# Side-chain replacements in a minibinder against an Actinomycetota endonuclease

Target endonuclease: MEATIQAKVMSGIKTYLERRGFEILEEGWAHGSDSVDFIARDDEDESTLVFISCGITGNTGDGFPEDRLDRDSLERLAVAYLAEHTEEADFMIRFDYVNMLVIGESKALLRHHRNALCAF

Starting 70-residue binder: SPSGFRILSADFVRDKNGKLLLIIEGEVTIKGRKPDIAAIEVEMKKEDEELKKAYIPLFIRRIKQMIANA

Predicted complex (target, then binder):
Amino acid sequence: MEATIQAKVMSGIKTYLERRGFEILEEGWAHGSDSVDFIARDDEDESTLVFISCGITGNTGDGFPEDRLDRDSLERLAVAYLAEHTEEADFMIRFDYVNMLVIGESKALLRHHRNALCAF
Amino acid sequence: SPSGFRILSADFVRDKNGKLLLIIEGEVTIKGRKPDIAAIEVEMKKEDEELKKAYIPLFIRRIKQMIANA
């Protein structure tokens, strides 16, 4: 049941990312105990790899999601990915967060926090 | 802190399963960094332009409430 909602949310986020022009390279990529929901090339800068973590906000009505990211985990993951994809070793790295608030069965509100780890 | 919002686009889109969506996107101004993107995705039975026009102000109001609560 909860897996079905998560699948719908991830599909919606993927549709959004592709519409924004991101090239999705990986979905659900993991290394050790670290994982990320998408790895993509940025639509505005093909020399930037974007590691995208996704969150689902329930029917709470609260505003913008804040700190949901584990910097150490994401940095380890980025290092592991670049080690396996040496052709991209010189790319810039960015960490984004996408949150989706599901409103009933047919509507979703999404917020994409670009460069979320550098907001501080 | 978010401080502003503007509409970027409002379009009908079909996803990979052929499902029709209305997607309205906007840009949330954030001091000191790249703007966030906010979007609403609504399942549609057809490309209903009147419903799109109705959703735009509702989306703007929702985002402005979120900005005010931040």
């Amino acid at each position: 049941m909860e897996a079905t909602i998560q699948a719908k949310v991830m599909s919606g986020i993927k549709t959004y990312l592709e519409r924004r022009g991101f090239e999705i390279l990986e979905e659900g990529w993991a290394h050790g105990s670290d994982s990320v929901d998408f790895i993509a090339r940025d639509d505005e800068d093909e020399s930037t790899l974007v590691f995208i973590s996704c969150g689902i906000t329930g029917n709470t009505g609260d505003g913008f999601p804040e700190d949901r990211l584990d910097r150490d985990s994401l940095e380890r993951l980025a290092v592991a990915y670049l080690a396996e994809h040496t052709e991209e070793a010189d790319f810039m790295i960015r960490f984004d967060y996408v949150n989706m608030l599901v409103i009933g069965e047919s509507k979703a509100l999404l917020r994409h926090h670009r460069n979320a780890l550098c907001a501080f | 802190s978010p401080s502003g919002f503007r509409i970027l686009s409002a379009d009908f889109v079909r996803d990979k399963n052929g499902k029709l969506l209305l997607i309205i996107e906007g840009e949330v101004t954030i001091k000191g960094r790249k703007p966030d993107i906010a979007a609403i995705e609504v399942e549609m039975k057809k490309e209903d332009e009147e419903l799109k026009k109705a959703y735009i102000p509702l989306f703007i109001r929702r985002i402005k409430q979120m900005i005010a609560n931040a």

The site comprised a target helix spanning S11 to R20 and a target strand with flanking loops, around S106 to R114. The binder's third strand paired with that strand, its first two strands faced the helix, and its own helix lay over target K107 and L109.

Every structure and binding outcome here was computed, not measured. Each candidate was made from the incumbent, the best design so far, and compared with it. Residues belong to the binder unless marked as the target's.

## R to Y at position 33, E to Q at position 43

Loop residue R33 touched target A119 near the like-charged target R111, while third-strand E43 shared a backbone hydrogen bond with target S106. The candidate was a poorer predicted binder. It could not be placed reliably, leaving the cause unclear.

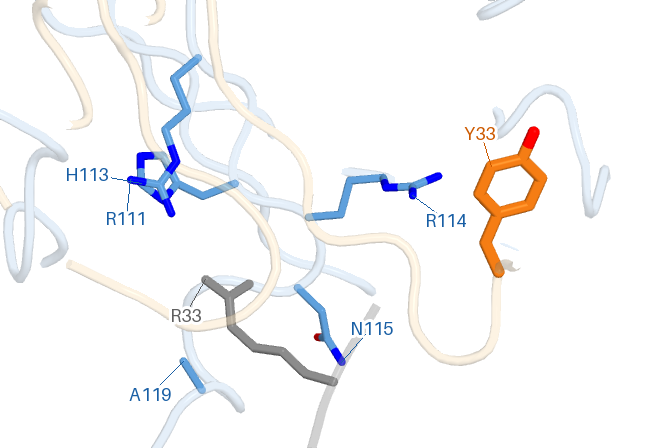
Y33 (new, orange) is overlaid on R33 (old, gray) in the earlier pose, near target R111 and A119 (blue). Only one of the repeated predictions is pictured each time, with dashes for its possible hydrogen bonds; some don't hold up in repeat predictions, and the text doesn't count them.

## E to I at position 41

On the third strand, E41 lay against target G12 and paired with the backbone of target A108. Computed binding went up sharply, and this candidate became the incumbent. I41 kept the pairing and nestled against target M100 and L110, a nonpolar patch probably better suited to a hydrocarbon than a carboxylate. Elsewhere, R33 gained contact with target F64 and a salt bridge to target E66.

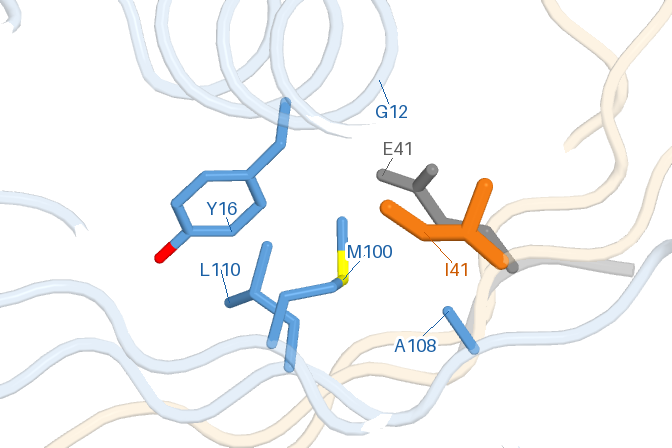
I replaces E at position 41, near target M100 and L110.

## F to I at position 59

F59, in the binder's helix, rested on target L109. The replacement was predicted to diminish binding greatly. I59 made no lasting target contact, suggesting that it lacked the ring's reach.

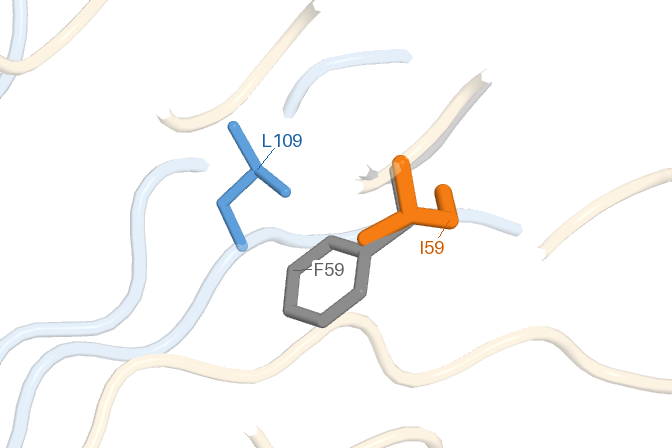
I replaces F at position 59, with target L109 shown.

## D to Q at position 15, I to G at position 41, E to F at position 43

First-strand D15 hydrogen-bonded to target S11, I41 touched target M100 and L110, and E43 formed a salt bridge with target K8. Computed binding went down. Q15 added a hydrogen bond to target T15, but F43 lost the bridge and G41 retained only backbone pairing. Uncovering the nonpolar patch plausibly contributed, although that change was not isolated.

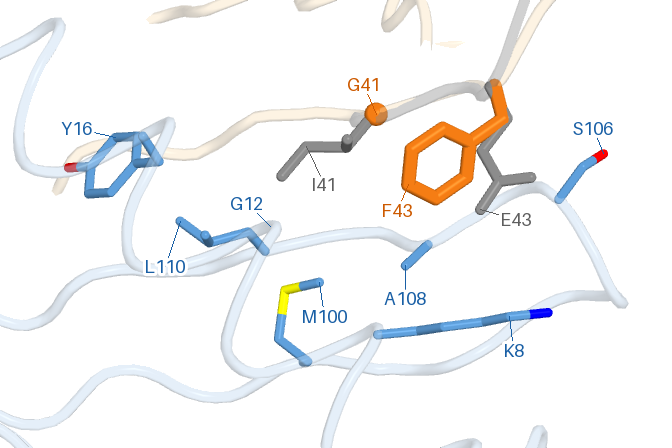
G41 and F43 replace I41 and E43, near target K8, M100 and L110.

## R to P at position 33, K to R at position 34, Y to K at position 55

R33 contacted target F64 and E66, K34 hydrogen-bonded to the backbone of target N115 and C118, and helix residue Y55 leaned on target K107. This was a much poorer predicted binder, with no dependable placement. Proline may have distorted the loop, or K55 may have repelled target K107.

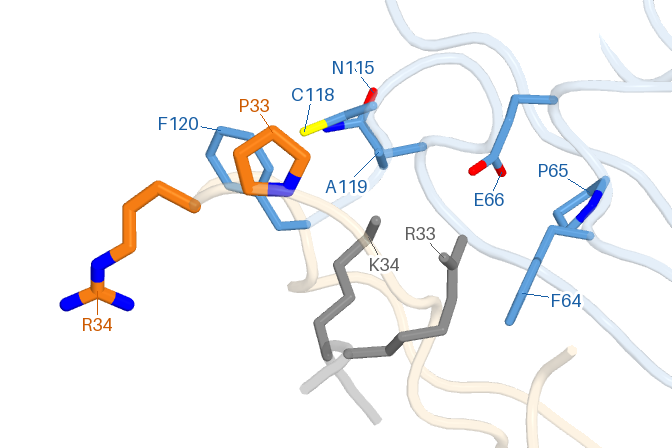
P33 and R34 are overlaid on the earlier pose, near target E66 and N115.

## I to V at position 37, V to R at position 42

Along the third strand, I37 touched target Y16 and V42 touched target K107. Computed binding fell steeply, and the pose was uncertain. Weaker packing by valine and charge repulsion from arginine were both possible causes.

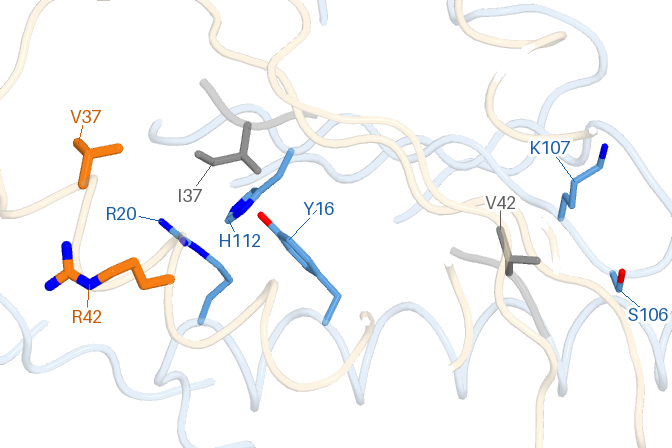
V37 and R42 are overlaid on the earlier pose, near target Y16 and K107.

## K to D at position 16, L to E at position 58

Neither K16, in a loop, nor L58, in the helix, consistently touched the target. Together the replacements were predicted to boost binding, and both were carried forward. D16 formed a salt bridge with target K14, despite nearby target E18, and E58 formed another with target K107. Complementing these lysines probably helped, though the two effects were not separated.

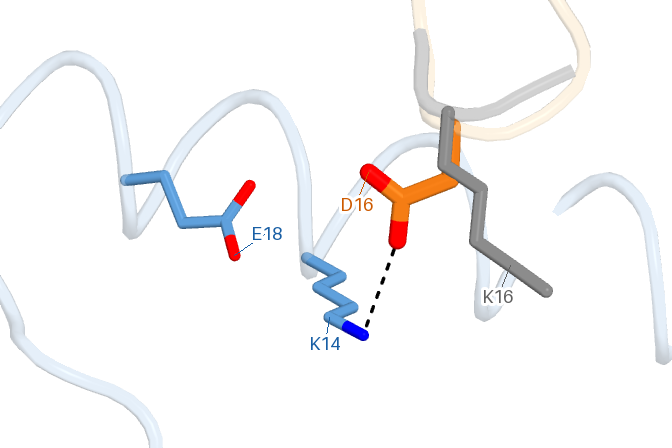
D replaces K at position 16, near target K14 and E18.

## D to W at position 16, R to L at position 33, D to W at position 36

D16, R33 and third-strand D36 formed salt bridges with target K14, E66 and R111, respectively. A poorer predicted binder resulted. W16 contacted target K14 and E18, L33 met target F64, and W36 covered target F64, R111 and H113. The new packing apparently did not make up for the lost charge pairs.

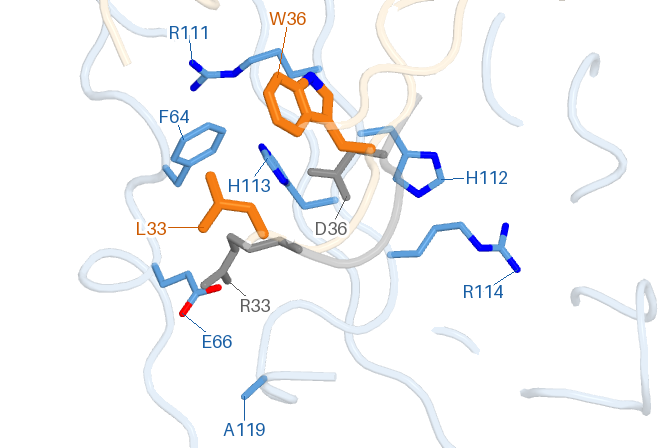
L33 and W36 replace R33 and D36, near target F64, E66 and R111.

## D to Y at position 15

D15 had a hydrogen bond to target S11. With tyrosine there, computed binding went down markedly. Y15 contacted target S11, G12 and T15, but neighboring D16 lost its bridge to target K14. The bulky ring may have displaced the loop.

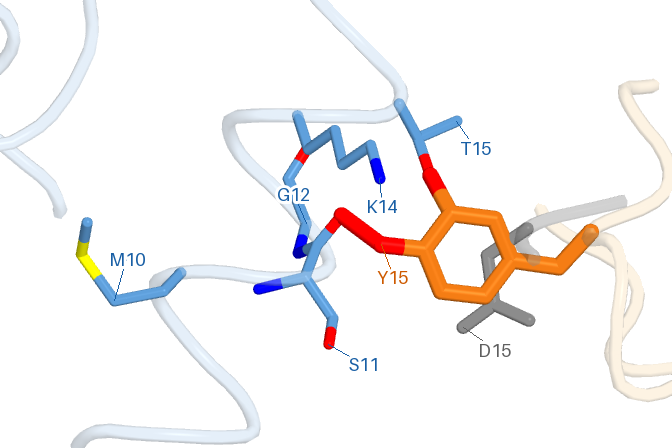
Y replaces D at position 15, near target S11 and T15.

## R to K at position 33, D to L at position 36, Y to H at position 55

R33 and D36 paired with target E66 and R111, and Y55 lay on target K107. These replacements were predicted to diminish binding substantially. K33 only grazed target F64, L36 rested on target R111 and H113, and H55 had no stable contact. Losing the bridges and the tyrosine packing could each have mattered.

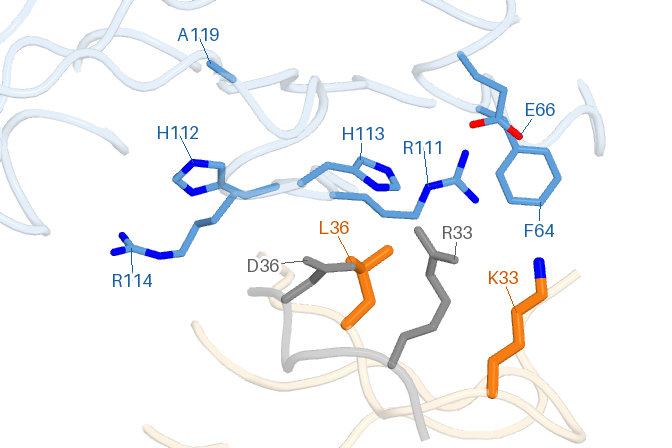
K33 and L36 replace R33 and D36, near target F64, E66 and R111.

## D to S at position 36

Besides its bridge to target R111, D36 hydrogen-bonded to target H113. Computed binding was essentially unchanged, so the incumbent stayed. S36 hydrogen-bonded to target R111, suggesting that a negative charge was dispensable here.

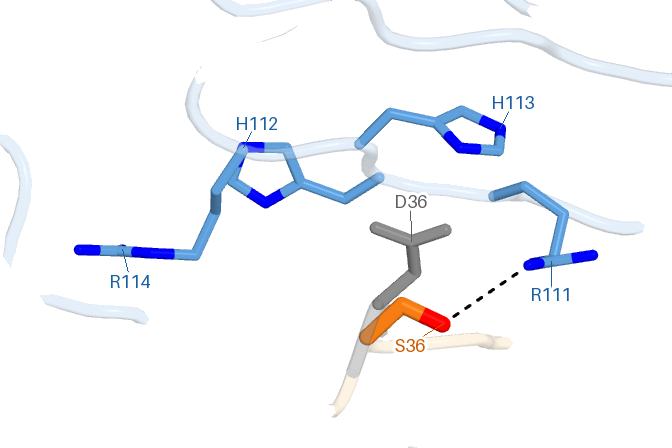
S replaces D at position 36, near target R111 and H113.

## R to M at position 33, V to Y at position 42

R33 contacted target F64, E66 and A119, while V42 sat against target K107. The candidate was a far poorer predicted binder and lacked a trustworthy pose. Methionine cannot form a salt bridge and tyrosine might have crowded the paired strands, but neither explanation could be checked.

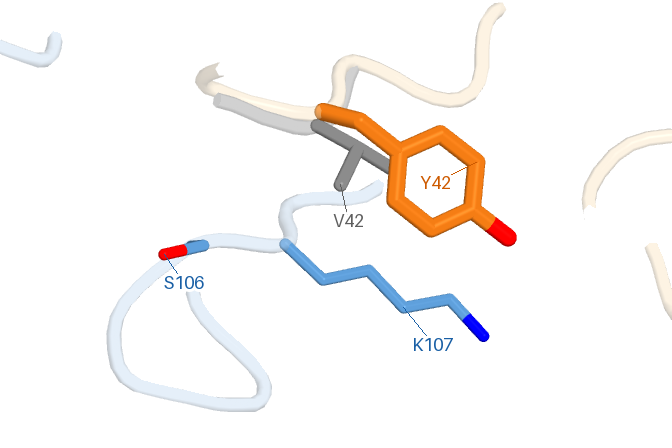
Y42 is overlaid on V42 in the earlier pose, near target S106 and K107.

## D to N at position 11, F to V at position 59

First-strand D11 formed a salt bridge with target R19, and F59 covered target L109. Computed binding dropped heavily. N11 scarcely reached target R19, and V59 lost steady contact. Given the earlier isoleucine result, removing the ring may have been enough.

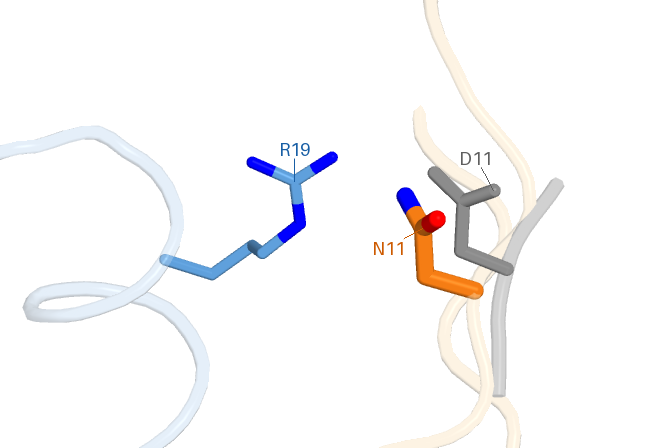
N replaces D at position 11, near target R19.

## D to F at position 36, I to L at position 41, E to L at position 43

D36 and E43 paired with target R111 and K8, while I41 touched target M100 and L110. This better predicted binder became the incumbent. F36 lay against target R111 and H113, L41 against target G12 and L110, and L43 against target S106. A39 and I40 also gained contacts with target Y16 and I103, respectively. Broader packing along the strand seemingly outweighed the lost bridges, but no single replacement could be credited.

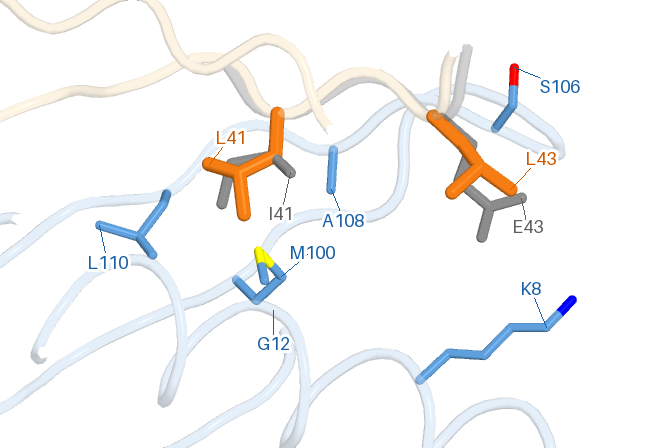
L41 and L43 replace I41 and E43, near target G12, S106 and L110.

## D to S at position 16, R to Y at position 62

D16 bridged to target K14, and helix residue R62 touched target I103 near the like-charged target K107. Computed binding held about level, and neither replacement was kept. S16 lost steady contact, while Y62 met target L109 and hydrogen-bonded to target R111. The effects may have cancelled, or both been small.

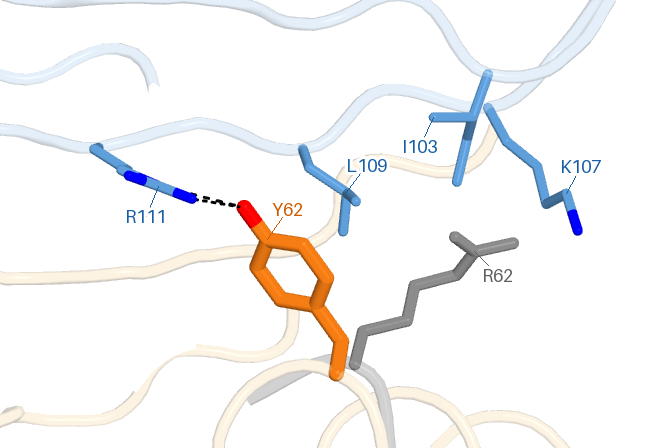
Y replaces R at position 62, near target L109 and R111.

## F to L at position 59

F59 still rested on target L109. Leucine was predicted to diminish binding severely. L59 touched target K107 instead, and E25 lost its bridge to target R19. As with isoleucine and valine, nonpolar character alone seemed unable to substitute for the ring's size and shape.

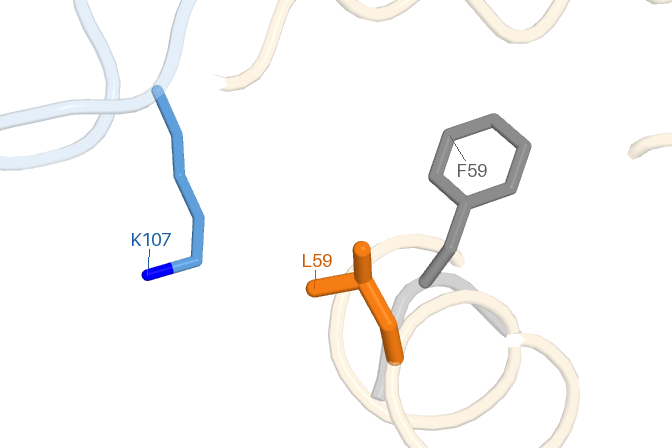
L59 appears near target K107, with the F59 binder overlaid on the new pose.

## The resulting design

Best design overall: SPSGFRILSADFVRDDNGKLLLIIEGEVTIKGRKPFIAAILVLMKKEDEELKKAYIPEFIRRIKQMIANA

It differed from the start by D16, F36, L41, L43 and E58, and was a far better predicted binder, with a confidently modelled interface.

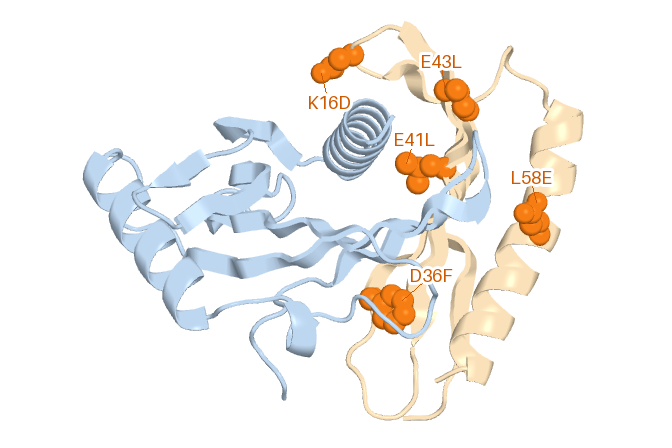
The final complex shows the target in pale blue, the binder in pale orange and changed side chains as orange spheres.

## What this target wants from a binder

The predictions favored a strand paired with the target's backbone from S106 to H112, carrying isoleucine or leucine at position 41 against target L110. They also favored phenylalanine at position 59 over target L109. These two positions had the clearest support from single replacements.

Evidence from combined replacements favored F36 and L43, along with acidic residues at positions 16 and 58 facing target lysines. Position 36 did not appear to need a charge. D11, R33, K34, I37, V42 and Y55 seemed worth retaining, although none was changed alone.

The predictions argued against smaller aliphatic residues at position 59, glutamate and probably glycine at position 41, and tyrosine at position 15, even though it added contacts.